The target is inosine-5'-monophosphate dehydrogenase from Eubacteriales, possibly a single domain of the protein.

Target sequence: MKIRDIMHYEVVMLNPEDTVKKALDLMNEKKINGAPVVDKYRKLQGIVVKADIYRFLIEEGHYDTYPISNIMTKSVVTADIDEDIVDAAQKIIENNIEAIPILEDKKVVGLLSMENIIEHFIELNKRR

Starting nanobody, numbered sequentially rather than by an antibody scheme: EVQLVESGGGLVQAGGSLRLSCVASGILDEDEGNAWYRQPPGNERDWVATITDKRTDYADSVKGRFTVSRDNAKNTLYLQMNSLEPEDTATYYCWDEDYSIWGQGTLVTVSS

The two are predicted to dock like this:
């Protein structure tokens, strides 16, 4: 079972130049806890999660006008869309992360979360 | 639809000043951020300053020397650059967050 078989294509992506305010507002509106950060060619630049935003904002001299490029995680664990779902789940567990950006031809096409994987296996077992 | 055009770049000696302008072809949302970035030769584009209706903020390297402002009636963003240093040499770009667009850039060269 490949990631492409369960991937949802509706994904929120951020630009490195987006403000912390815009990122947080969008995450609240879409009810998500993180998003990939991409350039104009959808090449992965990083990942930002709400915890990073809050950690940044509680320090004196940090404001929501700052670009997310200043806070994003640049060393990002990823998976290719043709990778096996179990291998992707293993990456998430081993790296102690909640979600992993998905690439196709070196471009970000989505984000795969532990919840997405769990939902898939629940549905699979219902068909058994 | 909306375009941004920077101007005011040029050659200046260290210690000098320049004022950059960024004119928008459409109406900019006052509640959203406008920013200046710069790209030194052979390097990545770096954040310089951001302005919203509530506050202005600056990268540490320019704090106290640069001032961002805007004239909403003219749809124009400004960057006043004082006490210029050779390290400030770069192409300066304006950014509009609402439209997610860049200007074409204006070159600033600071000679020693």
């Amino acid at each position: 079972m490949k990631i492409r078989d369960i991937m949802h294509y509706e994904v929120v992506m951020l630009n490195p130049e987006d403000t912390v305010k815009k990122a947080l507002d969008l995450m609240n509106e879409k009810k998500i806890n993180g998003a990939p950060v991409v350039d104009k060619y959808r090449k992965l630049q990083g990942i930002v999660v709400k915890a990073d935003i809050y950690r940044f904002l509680i320090e004196e001299g940090h404001y929501d006008t700052y670009p997310i490029s200043n806070i994003m995680t640049k060393s990002v664990v990823t998976a290719d869309i043709d990778e096996d779902i179990v291998d992707a789940a293993q990456k998430i567990i081993e790296n102690n992360i909640e979600a992993i950006p998905i690439l196709e031809d070196k471009k970000v096409v989505g984000l795969l979360s532990m919840e997405n994987i769990i939902e898939h296996f629940i549905e699979l077992n219902k068909r058994r | 639809e909306v375009q941004l055009v920077e101007s005011g770049g040029g050659l200046v000696q260290a210690g000098g000043s320049l004022r950059l302008s960024c004119v928008a072809s459409g109406i900019l949302d006052e509640d959203e951020g406008n920013a200046w970035y710069r790209q030194p030769p052979g390097n990545e584009r770096d954040w310089v300053a951001t302005i919203t209706d509530k506050r202005t903020d600056y990268a540490d390297s320019v704090k106290g020397r640069f001032t961002v402002s805007r004239d909403n009636a003219k749809n124009t963003l400004y960057l006043q650059m004082n006490s210029l240093e050779p390290e400030d040499t770069a192409t300066y770009y304006c950014w509009d967050e609402d439209y997610s667009i860049w200007g074409q850039g204006t070159l600033v060269t600071v000679s020693s």

All structures here are computed, and every statement about binding comes from a prediction of interface quality, not from a measurement.

## Design 1: W95Y/S100L

Two replacements in the nanobody's CDR3, W95Y/S100L, make predicted binding much weaker than for the starting design. Originally, W95 rests against target E17, while S100 only grazes target N15 and K22. The variant cannot be placed reliably on the target, so its contacts are unknown. Tyrosine may cover E17 less well than the larger indole, or leucine may suit its polar surroundings poorly. The starting design remains the current lead.

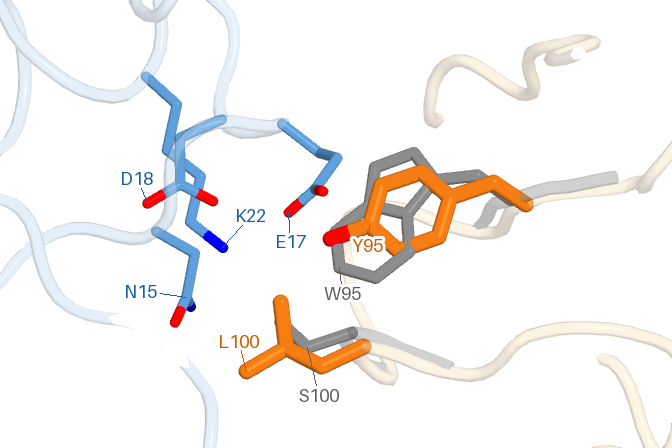
W95Y/S100L near target N15, E17, D18 and K22, with old side chains in gray, new ones in orange and target residues in blue. Dashes in these pictures mark polar contacts in a single prediction; the discussion ignores those that don't recur across predictions.

## Design 2: R55S/W95F

Predicted binding is far weaker with R55S/W95F, which alters CDR2 and CDR3 together. In the current lead, R55 lies along target Y63 and T65. Serine has little of arginine's reach, and phenylalanine offers target E17 a smaller ring than tryptophan does. No dependable complex emerges, and either replacement could be responsible.

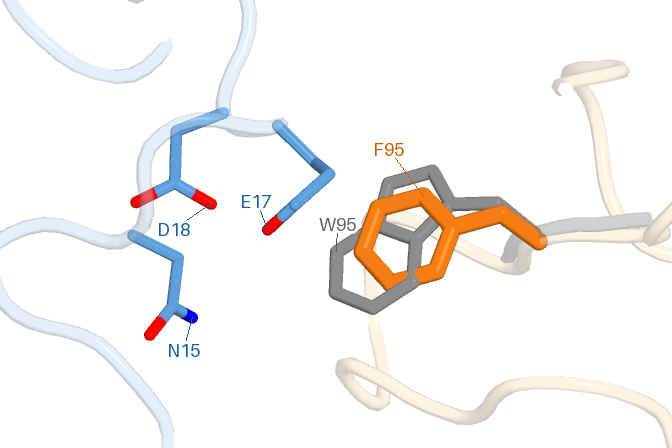
W95F laid onto the earlier design's pose, beside target N15, E17 and D18.

## Design 3: R55Y

On its own, R55Y gives much weaker predicted binding. The arginine's contacts with target Y63 and T65 give way to an uncertain binding geometry. Since tyrosine is also large, bulk alone seems insufficient here. The flexible chain of arginine, or its positive charge near the acidic target D64, may be what matters.

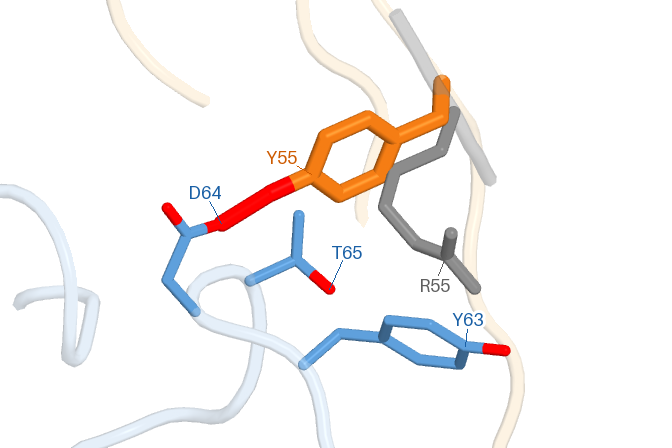
R55Y with target Y63, D64 and T65.

## Design 4: R55P

The replacement R55P also leaves predicted binding far weaker, and the model finds no convincing placement for it. Proline can neither extend along target Y63 and T65 as arginine does nor supply a charge, and its ring may distort the CDR2 backbone. The current lead keeps R55.

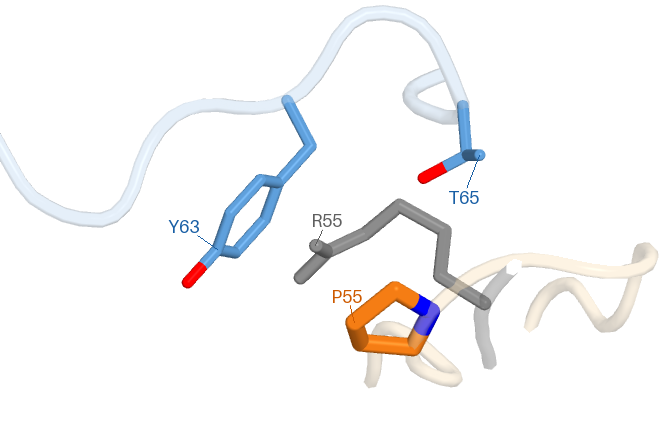
R55P with target Y63 and T65.

## Design 5: D57R/E97D

With D57R/E97D, predicted binding is much weaker. Both original residues make polar contacts: D57 in CDR2 hydrogen-bonds to target T65 and touches Y63 and Y66, while E97 in CDR3 hydrogen-bonds to target T19, including its backbone, and lies against K22. The variant has no trustworthy pose. Arginine could crowd the first site and aspartate could fall short of the second, but these effects cannot be separated.

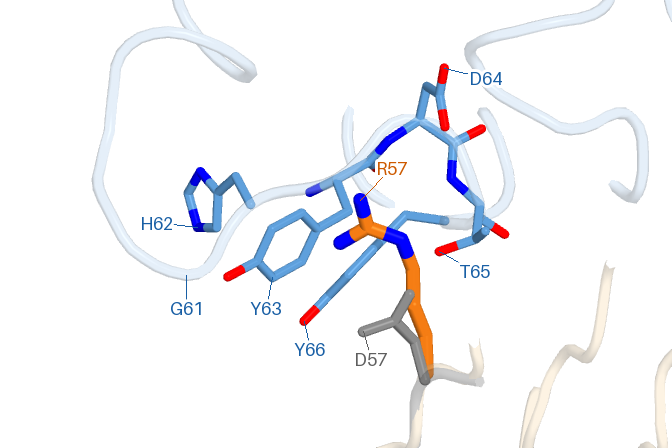
D57R laid onto the earlier design's pose, with target residues G61 to Y66.

## Design 6: G33A

G33A, in CDR1, makes predicted binding stronger. Glycine has no consistent contact with the target, whereas the added methyl group just reaches target T19. So light a touch hardly explains the gain; alanine may also restrict the backbone and help hold the loop in a suitable shape. The G33A design becomes the current lead.

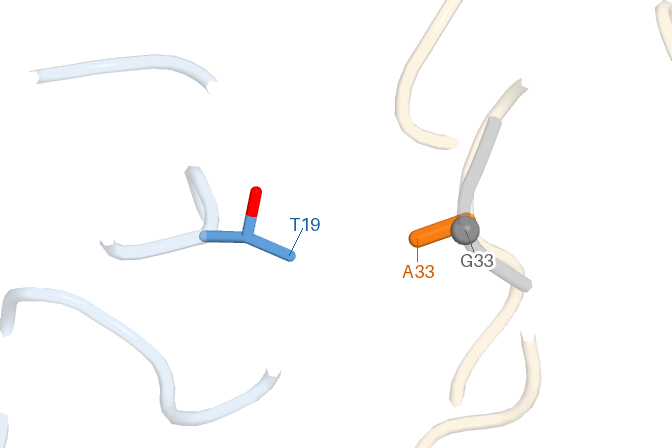
G33A beside target T19.

## Design 7: E97D/S100K

Adding E97D/S100K to the current lead results in weaker predicted binding. Shortened by a methylene group, residue 97 loses its hydrogen bonds to target T19 and its packing with T19 and K22, yet stays near the like charge of target D18. K100 forms a salt bridge with D18 but also approaches the positive target K22, which now pairs with nanobody E32. The new salt bridges apparently fail to make up for the lost contacts, although neither replacement is tested alone.

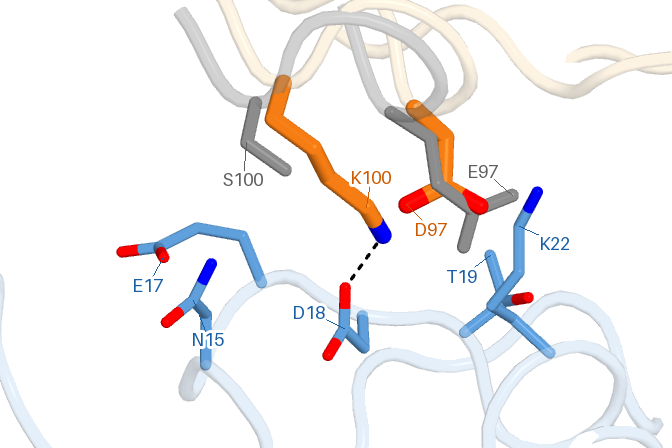
E97D/S100K among target N15, E17, D18, T19 and K22.

## Design 8: D31G

Predicted binding is essentially unchanged by D31G. Neither aspartate nor glycine at this CDR1 position keeps in contact with the target, which probably explains why removing the charge matters so little. The replacement is not carried forward.

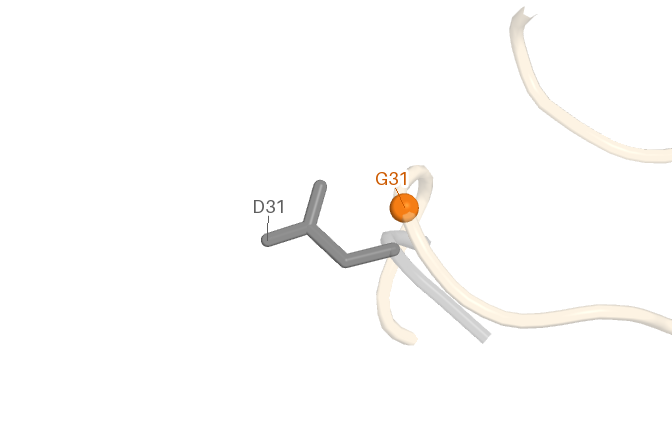
D31G, with no target residue close enough to be drawn.

## Design 9: K54E

The charge reversal K54E in CDR2 leaves predicted binding about the same. The lysine makes no lasting contact with the target in the current lead, and the glutamate makes none either. In this setting the position seems indifferent to charge, and K54 is retained.

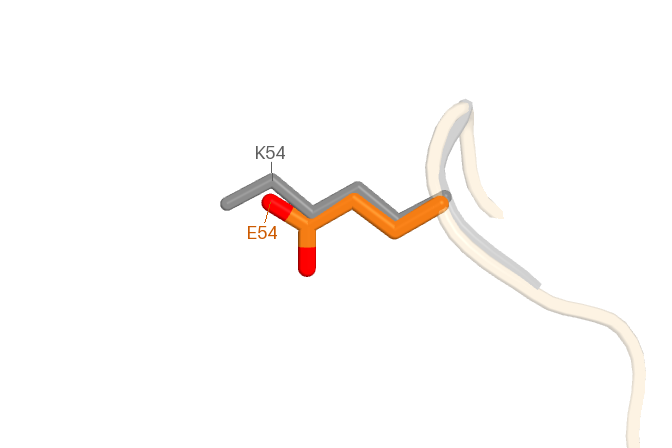
K54E, with no target residue near enough to appear.

## Design 10: R55Y

When R55Y is made in the G33A background, predicted binding is far weaker. As in design 3, exchanging the arginine that lies against target Y63 and T65 leaves the complex poorly defined. Whatever alanine contributes in CDR1 evidently does not offset this change in CDR2.

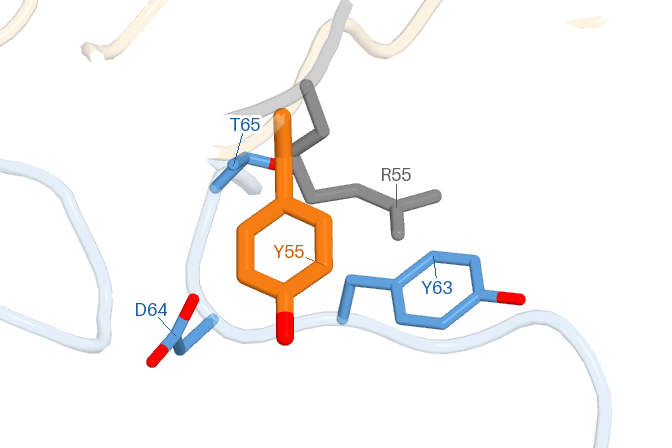
R55Y in the G33A background, with target Y63, D64 and T65.

## Design 11: D57E

D57E keeps the negative charge, but predicted binding is weaker. Glutamate still hydrogen-bonds to target T65, touches Y63 and Y66, and adds a hydrogen bond to Y66. However, it no longer fits closely against T65, and nanobody T50 loses its packing with that residue too. The longer side chain may ease CDR2 away from T65, suggesting that a snug fit here is worth more than an extra hydrogen bond.

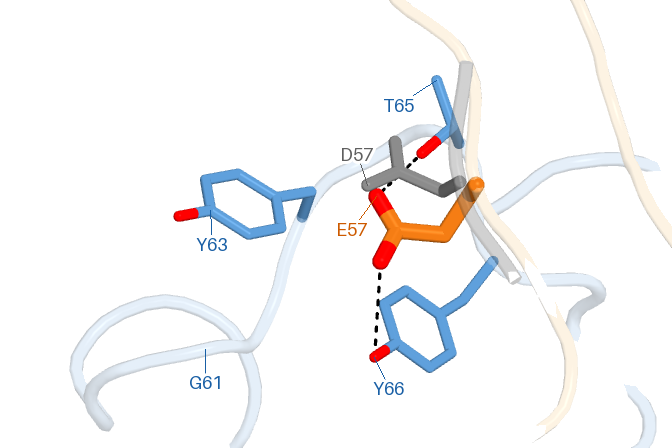
D57E with target G61, Y63, T65 and Y66.

## Design 12: T52D/T56A

The CDR2 pair T52D/T56A makes no appreciable difference to predicted binding. T52 only skims target T65, and the aspartate replacing it sits near the like-charged target D64 without gaining a favorable contact. Position 56 stays clear of the target as either threonine or alanine. The current lead still carries G33A alone.

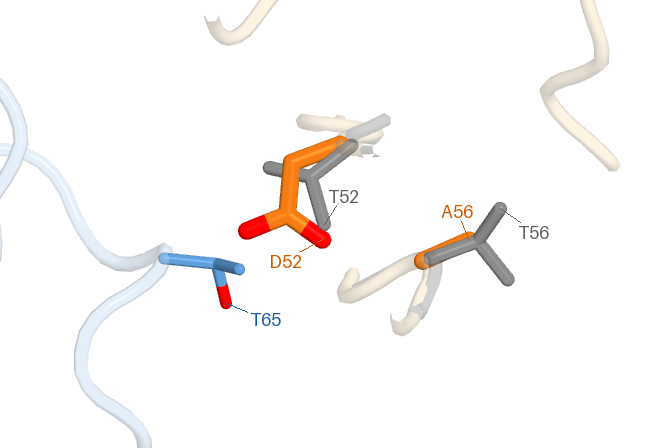
T52D/T56A near target T65.

## Design 13: T52D/D57V

Predicted binding is stronger with T52D/D57V. Valine gives up the aspartate's hydrogen bond to target T65 and its contact with Y63, but sits against T65 and Y66. D52 now supplies a hydrogen bond to T65 and presses against it, despite the nearby target D64. Elsewhere on the nanobody, K54 and R55 form salt bridges with D64, and framework W47 reaches target N70.

Because D52 makes no such bond in design 12, the replacements may cooperate: a compact, uncharged residue at 57 could let CDR2 settle so that D52 takes over the polar role. D57V is not tested alone, so the gain belongs to the pair. Both join G33A in the current lead.

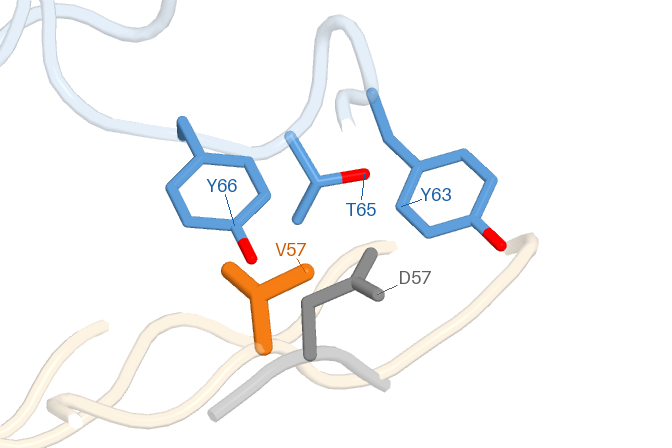
D57V with target Y63, T65 and Y66.

## Design 14: E97M

E97M yields much weaker predicted binding. Methionine preserves the packing with target T19 and K22 and removes the like charge near D18, but the hydrogen bonds to T19 disappear. In CDR2, the salt bridge from K54 to target D64 and a hydrogen bond from R55 to target T65 are also lost. Together with design 7, this suggests that the glutamate's bonds to T19 help position the whole nanobody, and that they require both its length and its polar tip.

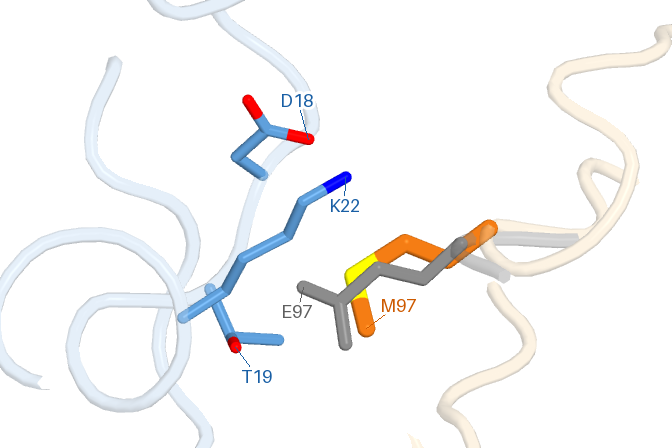
E97M with target D18, T19 and K22.

## Design 15: W95D

For W95D, predicted binding is far weaker, and no reliable complex is obtained. The broad ring that lies against target E17 becomes a small carboxylate near the acidic E17 and D18. Repulsion may contribute, but loss of the indole is the feature shared with designs 1 and 2, whose additional replacements make them less direct evidence.

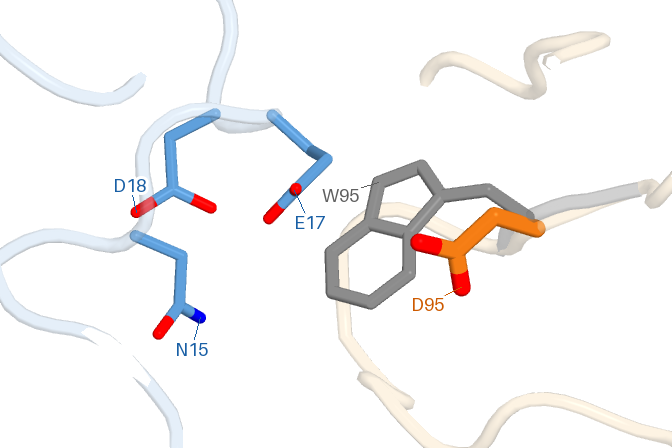
W95D laid onto the earlier design's pose, beside target N15, E17 and D18.

## Design 16: T50V/D52I

The replacements T50V/D52I make predicted binding much weaker. In the current lead, both residues touch target T65, and D52 hydrogen-bonds to it. Valine and isoleucine remove the polar groups from both side chains, and the resulting pose is too uncertain to interpret. Loss of that hydrogen bond is a plausible cause, though the threonine hydroxyl or crowding by isoleucine could also matter.

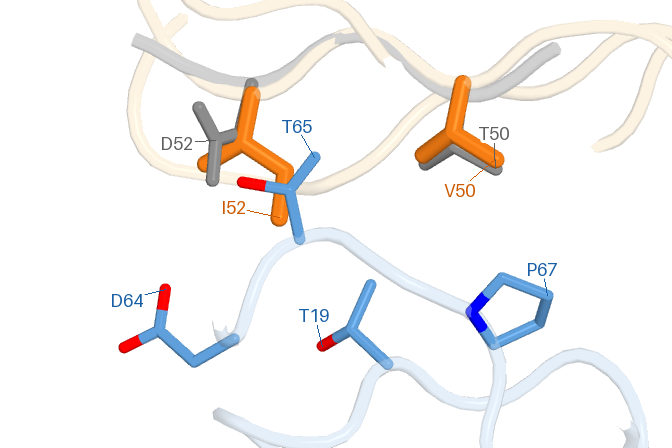
T50V/D52I laid onto the earlier design's pose, with target T19, D64, T65 and P67.

## What the predictions favor

The best design overall is design 13, G33A/T52D/D57V. Its predicted binding is much stronger than that of the starting nanobody, and its interface is modelled with confidence.

Final sequence: EVQLVESGGGLVQAGGSLRLSCVASGILDEDEANAWYRQPPGNERDWVATIDDKRTVYADSVKGRFTVSRDNAKNTLYLQMNSLEPEDTATYYCWDEDYSIWGQGTLVTVSS

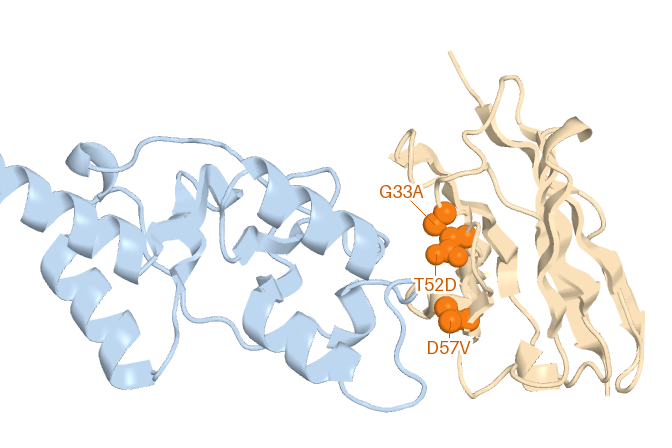
The final complex, with the target in pale blue, the nanobody in pale orange and the side chains that differ from the start as orange spheres.

The modelled interface rests mainly on two target loops. At the loop containing E17 to T19, and the adjoining helical K22, the predictions favor a nanobody with tryptophan at 95 to cover E17 and glutamate at 97 to hydrogen-bond to T19. Alanine is preferred to glycine at nanobody position 33. Framework Y37 and W102 also contact E17, but are never varied.

At the target loop from Y63 to P67, the predictions favor a close fit around T65 and positive charge facing D64. Nanobody R55 provides both, joined at D64 by K54, whose charge appears unimportant before that salt bridge forms. The favored arrangement pairs a hydrogen-bonding aspartate at 52 with a compact valine at 57 and retains T50, while framework W47 lies against target Y66, P67 and N70.

The changes to avoid are replacing W95 or R55, shortening E97 or removing its carboxylate, lengthening residue 57 to glutamate, and making 50 and 52 hydrophobic together. Nanobody positions 31 and 56 appear tolerant of the replacements tried. Across this polar surface, an added salt bridge or hydrogen bond does not ensure stronger predicted binding when the fit at target T19 or T65 is lost.